Side-chain choices in a minibinder against a Desulfuromonadia zinc/iron-chelating domain-containing protein

The site on this zinc/iron-chelating domain-containing protein from Desulfuromonadia poses a mixed chemical problem. Its helices display hydrophobic side chains among arginines and acidic residues, and a neighbouring loop exposes backbone groups. A binder has to cover the nonpolar surface while leaving the polar groups with either water or a new partner.

The target sequence is: MPGLDNYRALLARIDEMCRATAERFHEEIVCRPGCDSCCRHLSIFAVEAAALTQALRELPVEQAQEIRSAAAQAAADGPCPLLKGGLCLLYRARPIICRTHGLPLLLIREGAKGVDFCPENFRGLTSIPGNAVLDLERLNEALATINALYLRSFPGPERLTLAQALLADSD

The starting minibinder, 66 residues long, is: MTEEEEQEEADARRMTAMLRFLIRYGYPADSTGVDGYSAEEIERYIEAWRELLESSPLMKKLRRRR

Predicted complex (target, then binder):
Amino acid sequence: MPGLDNYRALLARIDEMCRATAERFHEEIVCRPGCDSCCRHLSIFAVEAAALTQALRELPVEQAQEIRSAAAQAAADGPCPLLKGGLCLLYRARPIICRTHGLPLLLIREGAKGVDFCPENFRGLTSIPGNAVLDLERLNEALATINALYLRSFPGPERLTLAQALLADSD
Amino acid sequence: MTEEEEQEEADARRMTAMLRFLIRYGYPADSTGVDGYSAEEIERYIEAWRELLESSPLMKKLRRRR
Repeated sequence: MPGLDNYRALLARIDEMCRATAERFHEEIVCRPGCDSCCRHLSIFAVEAAALTQALRELPVEQAQEIRSAAAQAAADGPCPLLKGGLCLLYRARPIICRTHGLPLLLIREGAKGVDFCPENFRGLTSIPGNAVLDLERLNEALATINALYLRSFPGPERLTLAQALLADSD
Repeated sequence: MTEEEEQEEADARRMTAMLRFLIRYGYPADSTGVDGYSAEEIERYIEAWRELLESSPLMKKLRRRR
């Protein structure tokens, strides 16, 4: 898909980091498929939506129709339309936030930097090395830049809801 | 190409080049030692990137389309 090279490079790097962290801290990370409390109906960047559209087009027609039906019924403040039985129907095309929610994140709250992570993870440690912590501000800046470059080539709204993204390819 | 289109394209190339550095080194909170870069060097690149974004005509134009 044209326009997705930068986004795919970011995803590959994030997946590499997530994999390395999971191997390094396999006893401290308890996240697994089926943990779905964080799967909400999000708004995502246009470049992320384009990747979902591409993944949807690559599915068998029957599966793609199931996803579009769920998207058409999705409530704005409800669960993610891709969530079925505790599993994501487009797992390989997950937006960035869906890939990182189990990792330690460096973020700014009320003007102060702190590390946040799922409270079930990292229970046996007094500190987490900085190279295992994801700088969320820098990640968001990179993703916003990727999206701006994408929108230069493919004009459209900056963000879409997941439902809007899944329904945009209605042919 | 117009002068505006030439500037936007040059802008996009600069942003793309700096973005590739950021993708490789920028978002672990500490990337020290990867390919010999220090934390201070990585912070300087990130500051330069943020300054480029802040001054970029391309980013200003795209923000107005919200």

All structures and binding effects here come from computation, not from measurement. Each mutant is compared with the parent sequence, meaning the best design up to that point.

1. With Y27L, the mutant is predicted to outperform the parent sequence by a wide margin. In the binder's loop, Tyr27 lies against target Leu10, Arg13, Ile14, Leu134 and Leu139. Leucine touches target Met17 and Leu139 and keeps the backbone hydrogen bond to Asp135. Elsewhere, binder Glu9 replaces Ala12 as a partner of target Arg152, and binder Arg20 bonds to target Asn6. One plausible benefit is the removal of a hydroxyl from largely nonpolar surroundings. Y27L is carried forward.

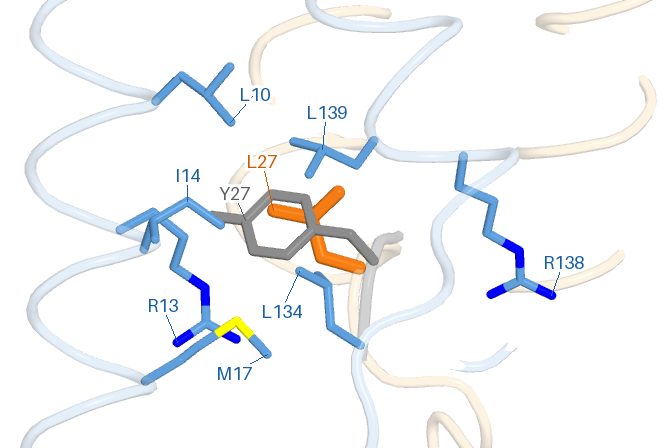
Y27L, with the old side chain gray, the new one orange, and target residues including Leu10, Met17 and Leu139 blue. Only one of the repeated predictions is pictured each time, with dashes for its possible hydrogen bonds; some don't hold up in repeat predictions, and the text doesn't count them.

2. For the P28L mutant, predicted affinity falls sharply. Binder Pro28 rests against target Met17 and Asn131, and its backbone hydrogen-bonds to Arg138. With leucine, the binder cannot be placed reliably on the target. Proline restricts the backbone, so it may hold this loop in its binding shape. The parent sequence stays.

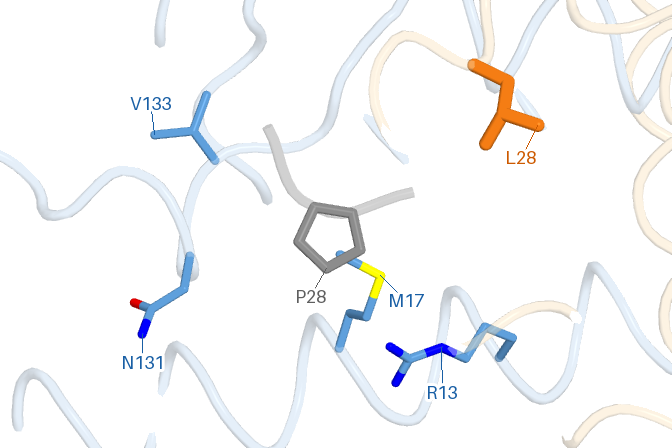
P28L overlaid on the parent's pose, near target Arg13, Met17, Asn131 and Val133.

3. Mutant L53R is classed as affinity-preserving in the prediction. Leu53, on the binder's second helix, only grazes target Thr145, whereas arginine forms a salt bridge with target Glu141. Binder Met59 meanwhile loses contact with target Ala148. The gain and loss may cancel, and the substitution is not kept.

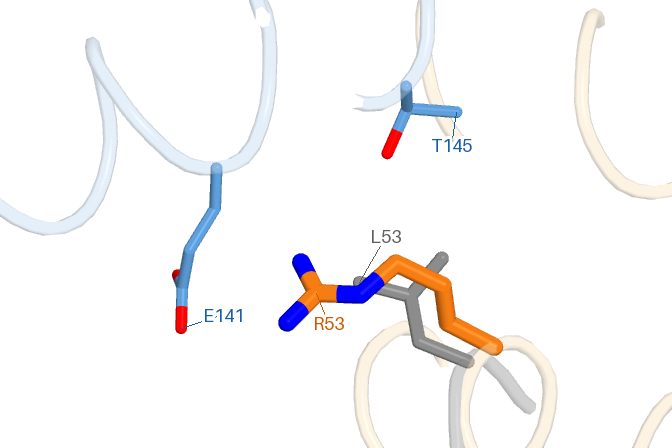
L53R beside target Glu141 and Thr145.

4. As a result of L27V, computed affinity holds. Valine retains the backbone bond to target Asp135 and the contact with Leu139, but no longer reaches Met17. Binder Pro28 also lets go of target Asn131 and Arg138. A smaller nonpolar side chain seems sufficient here, though it offers no advantage, and leucine remains.

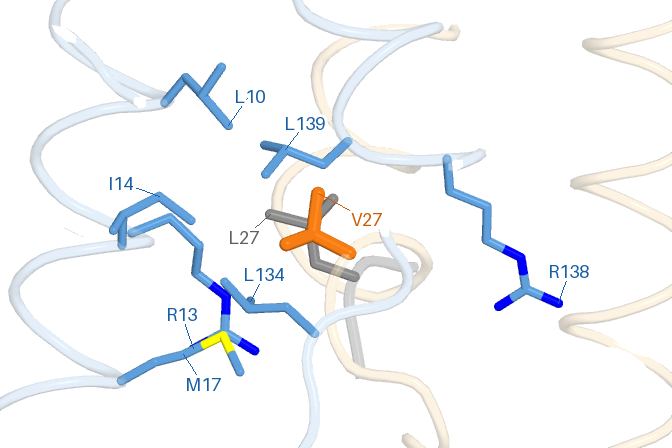
L27V among target residues including Met17, Leu134 and Leu139.

5. The E9P+L27F mutant brings no predicted gain or loss. Proline in the binder's first helix gives up the salt bridge from Glu9 to target Arg152. Phenylalanine keeps leucine's partners and adds target Leu10, Arg13, Ile14, Arg138 and Ala142, while the binder's helices pick up contacts with target Glu141, Thr145 and Ala148. The substitutions could be offsetting each other or could each be neutral. Neither is adopted.

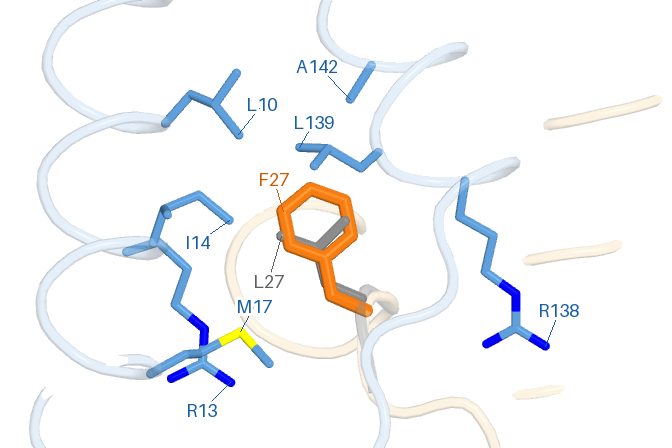
L27F with target residues including Leu10, Arg13, Ile14 and Ala142.

6. With E8D+R66P, the mutant is expected to match the parent sequence. Binder position 8 only skims target Arg152, whether it holds glutamate or aspartate. Proline removes the contact between the binder's terminal Arg66 and target Glu158, and binder Pro28 loses its backbone bond to target Arg138. Chain ends are often mobile, which may make the terminal contact cheap to lose. The parent is unchanged.

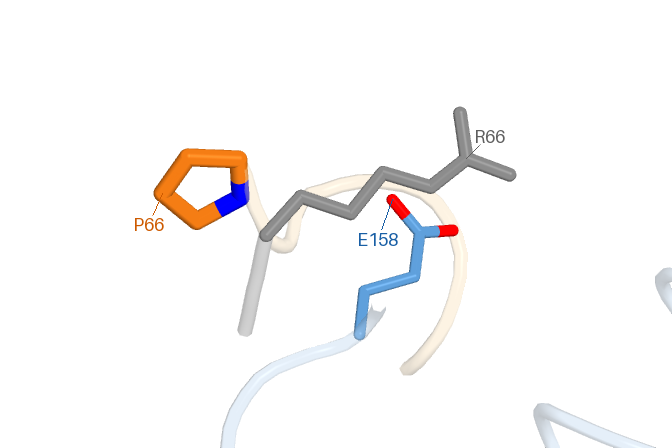
R66P and target Glu158.

7. For the P28I mutant, modelled affinity drops far below that of the parent sequence. Proline's contacts with target Met17, Asn131 and Arg138 give way to a complex too uncertain to interpret. Isoleucine, like leucine, is hydrophobic but lacks the ring, which suggests that the loop depends on proline's shape or rigidity. Proline stays.

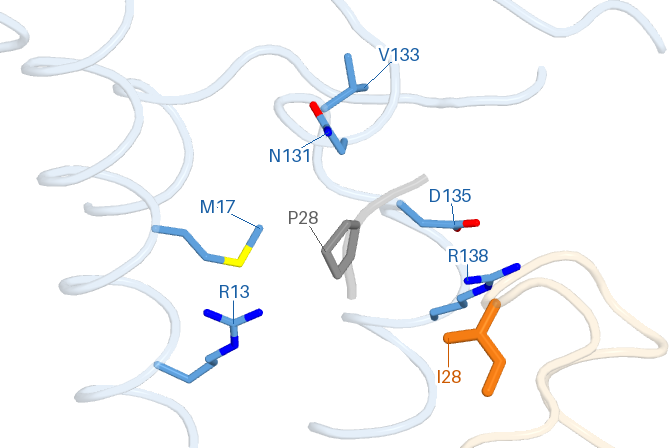
P28I superimposed on the parent's pose, with target residues including Met17, Asn131 and Arg138.

8. Mutant R24E is predicted to be strongly affinity-lowering. Arg24, late in the binder's first helix, makes a backbone hydrogen bond to target Arg13 and a salt bridge with target Glu16. Its charge also lies close to that of Arg13, so reversal looks attractive, yet glutamate yields no trustworthy bound arrangement. Trading attraction to target Glu16 for repulsion may be costly in this parent, though the cause is uncertain. The mutant is set aside.

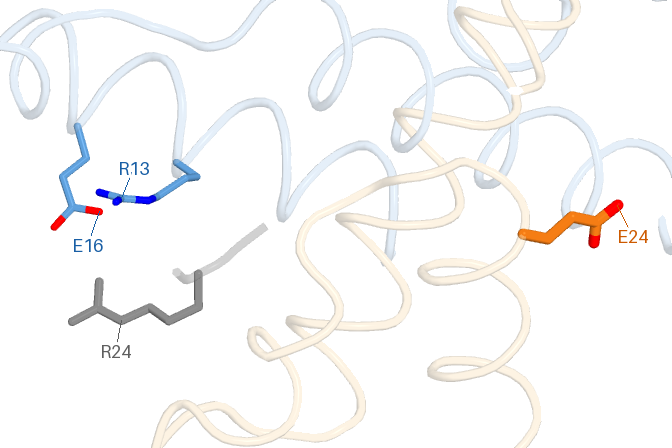
R24E placed on the parent's pose, next to target Arg13 and Glu16.

9. After L62N, predicted affinity is essentially unchanged. Leu62, on the binder's third helix, leans on target Ala148 and Arg152, while asparagine merely brushes Glu158. Binder Met59 shifts from target Ala148 to Ala144, and binder Leu53 meets target Glu141. This part of the interface appears able to rearrange around a polar residue. Leucine is retained.

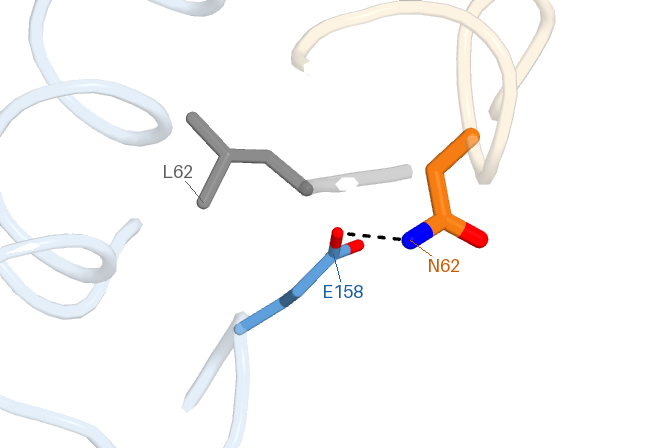
L62N near target Glu158, with the old binder laid onto the new pose.

10. The W49F+P57V mutant is a keeper, predicted to bind the target better. On the binder's second helix, Trp49 contacts target Glu141 and Ala142, whereas the smaller phenylalanine sits against Thr145. Binder Met15 also gains target Thr145, and binder Glu9 loses its salt bridge to target Arg152. Position 57 has no lasting target contact before or after. The ring may fit better, or replacing proline may steady the binder's third helix, but the effects cannot be separated. Both substitutions enter the parent sequence.

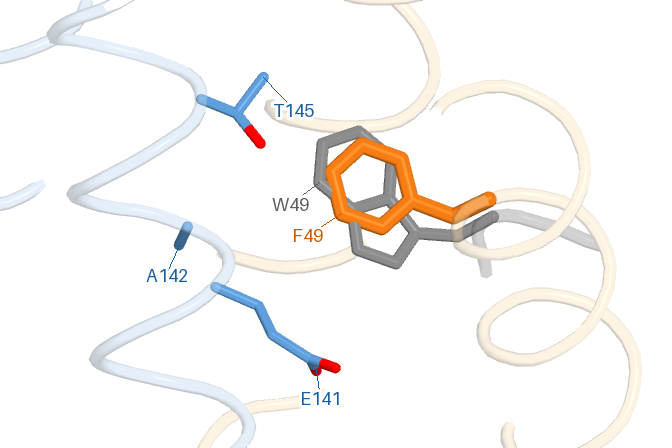
W49F with target Glu141, Ala142 and Thr145.

11. If A29L is made, the mutant is expected to bind about as well as the new parent. Binder Ala29 touches target Leu106 and Val133 and pairs its backbone with Gly130 and Val133. Leucine preserves that pairing while exchanging contact with target Leu106 for Gly130. The backbone may matter more than the side chain at this loop position. Alanine stays.

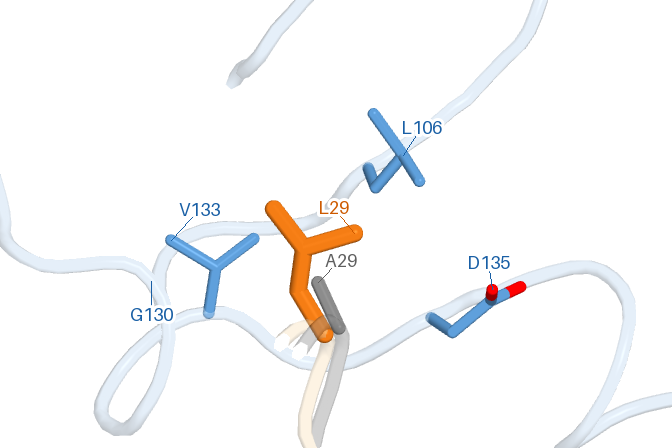
A29L beside target Leu106, Gly130, Val133 and Asp135.

12. For the L58I mutant, predicted affinity rises. Leu58, on the binder's third helix, contacts target Arg152, and isoleucine reaches Ala148 as well. Binder Glu8 now forms a salt bridge with target Arg152, and binder Leu62 meets target Glu158. Branching nearer the backbone may seat this helix more snugly against the target. L58I is carried forward.

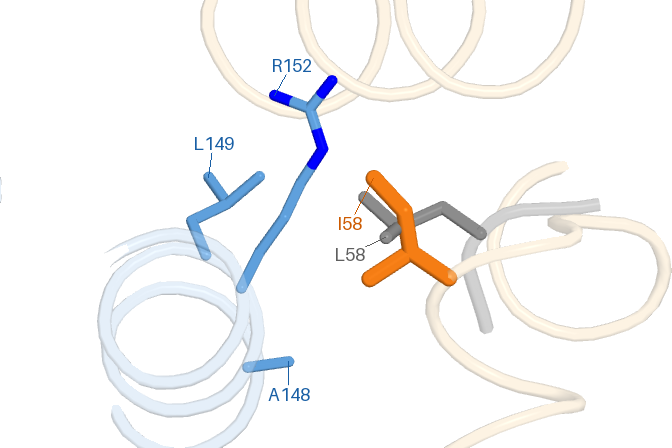
L58I with target Ala148, Leu149 and Arg152.

13. Mutant L27F is computed to be affinity-preserving. Binder Leu27 now touches target Met17, Arg138 and Leu139, and the ring adds Leu10, Arg13, Ile14, Leu134 and Ala142. The wider contact brings no evident benefit, so leucine remains. Because phenylalanine is tyrosine without the hydroxyl, the result supports the idea that the starting residue's drawback is its polar group more than its bulk.

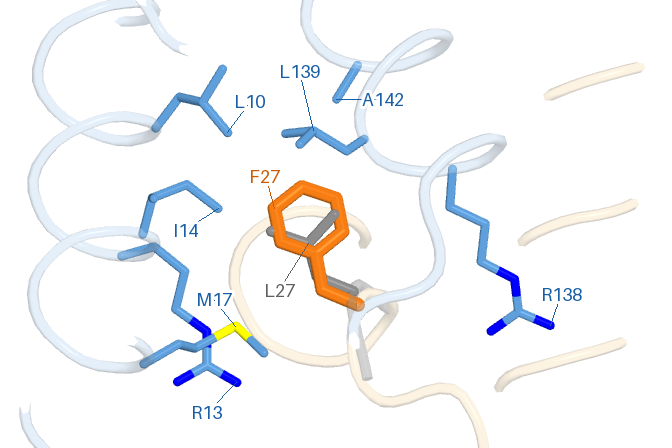
L27F among target residues including Leu10, Ile14, Met17 and Leu139.

14. As a result of R24E+Y25K, modelled affinity holds. Glutamate loses both the backbone bond and the charge repulsion with target Arg13, leaving only a glancing contact. Binder position 25 makes no consistent target contact as tyrosine or lysine. Unlike the parent of mutant 8, this one has no salt bridge from Arg24 to target Glu16 to lose, which could explain the milder outcome, although lysine might also compensate. Neither substitution is kept.

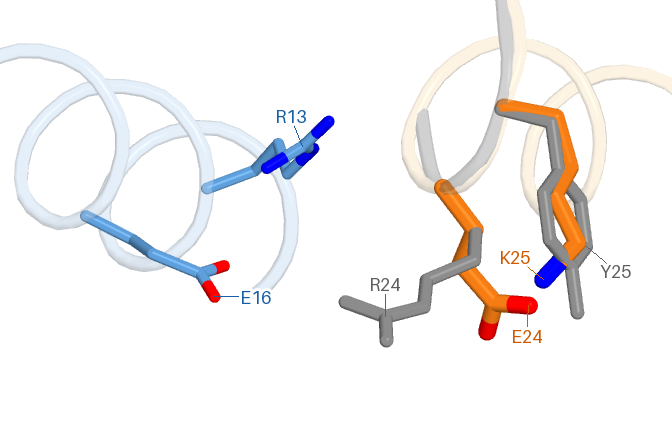
R24E+Y25K near target Arg13 and Glu16.

15. The P28L mutant is one to drop, with far weaker predicted binding. In the current parent, binder Pro28 still nestles against target Met17 and Asn131, and leucine again leaves no dependable model of the complex. The changes accumulated in the binder's helices apparently cannot make up for disturbing this loop.

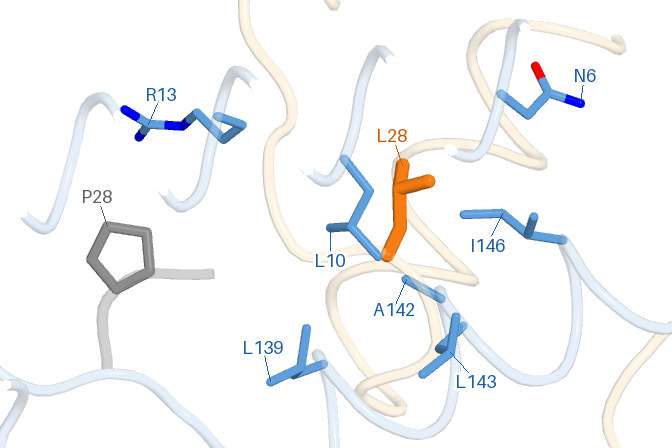
P28L overlaid on the parent's pose, with target residues including Leu10, Arg13, Leu139 and Ile146.

16. With E9D+L27F, the mutant is predicted to equal the parent sequence. Binder Glu9 hardly reaches target Arg152 in this parent, whereas aspartate forms a salt bridge with it. Phenylalanine again spreads toward target Leu10, Ile14 and Leu134. An exposed ion pair competes with water, which may be why the new bridge adds so little. The parent stands.

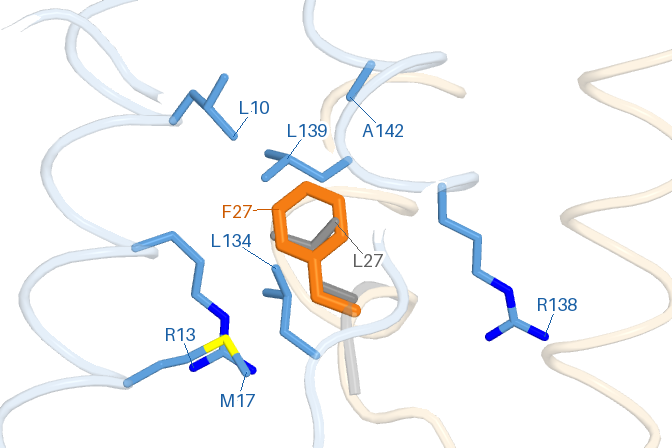
L27F with target residues including Leu10, Met17, Leu134 and Ala142.

17. For the L27F+E43D mutant, computed affinity stays level. Glu43, on the binder's second helix, forms a salt bridge with target Arg138, and the shorter aspartate maintains it. Phenylalanine makes its broader contacts while keeping the backbone bond to target Asp135. Since L27F alone is neutral, either acid seems to serve at position 43. The pair is not adopted.

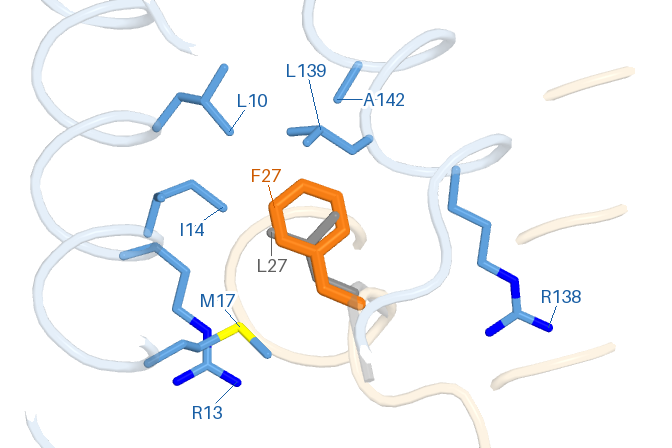
L27F near target residues including Arg13, Met17, Arg138 and Leu139.

18. Mutant R24E+D30G is predicted to preserve affinity. Glutamate keeps the backbone bond to target Arg13 and removes the nearby like charge. In the binder's loop, glycine loses aspartate's packing against target Gly130, but keeps the backbone bond to it and also bonds to Asn131. Main-chain interactions may be enough at both positions in this parent, though compensation is also possible. The parent is retained.

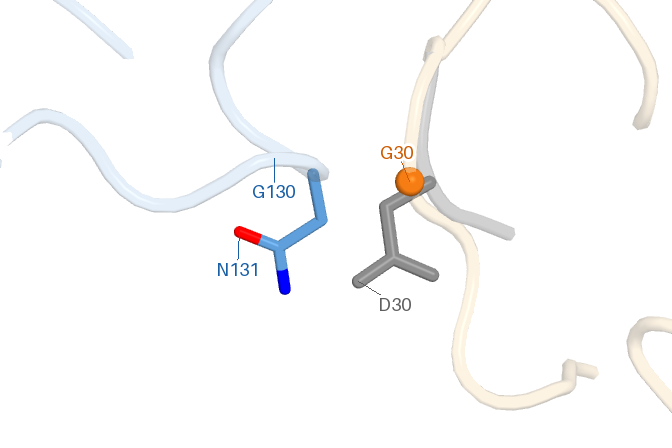
D30G beside target Gly130 and Asn131.

19. As a result of L19Y, predicted affinity decreases steeply. Leu19, on the binder's first helix, fits among target Asn6, Ala142, Thr145 and Ile146. Tyrosine touches the same residues, so these contacts alone do not explain the drop. However, binder Arg20 loses packing against target Asn6 and Ala9, as does binder Glu8 against target Arg152. The larger, more polar side chain may be pushing the helix out of place. Leucine stays.

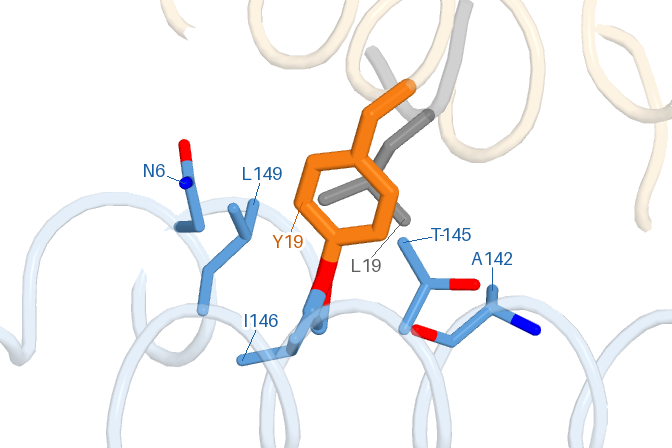
L19Y among target Asn6, Ala142, Thr145, Ile146 and Leu149.

The best design overall is mutant 12, which carries Y27L+W49F+P57V+L58I. It is predicted to bind far better than the starting design, and its interface is modelled with confidence.

Its sequence is: MTEEEEQEEADARRMTAMLRFLIRYGLPADSTGVDGYSAEEIERYIEAFRELLESSVIMKKLRRRR

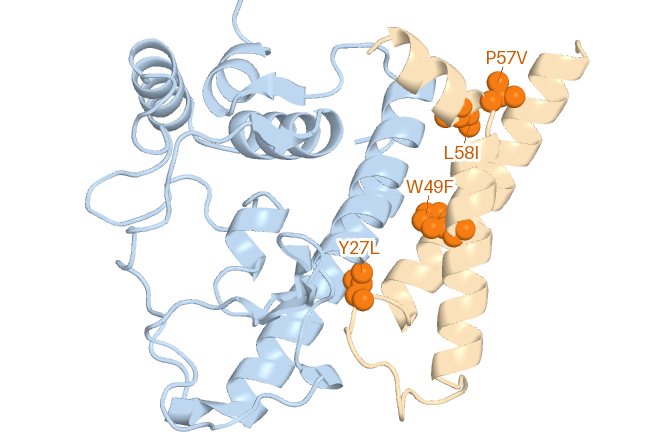
The whole final complex, with the target pale blue, the binder pale orange and the side chains of Y27L+W49F+P57V+L58I as orange spheres.

Against this target, the predictions favour a binder loop that pairs its backbone with target Gly130, Val133 and Asp135. Within that loop they favour proline at position 28 and a nonpolar side chain at 27, where leucine, valine and phenylalanine perform alike. On the binder's helices, they favour leucine at 19 against target Ala142 and Ile146, isoleucine at 58 against target Ala148 and Arg152, and phenylalanine at 49 together with valine at 57. Either acid at binder position 43 can pair with target Arg138.

The choices to avoid are tyrosine at binder positions 19 or 27 and leucine or isoleucine at 28. Glutamate at 24 is a risk that depends on the surrounding sequence. Mutants with new salt bridges from binder positions 9 or 53 show no predicted gain, so the priorities are a loop that keeps its shape and nonpolar side chains that fit the space available.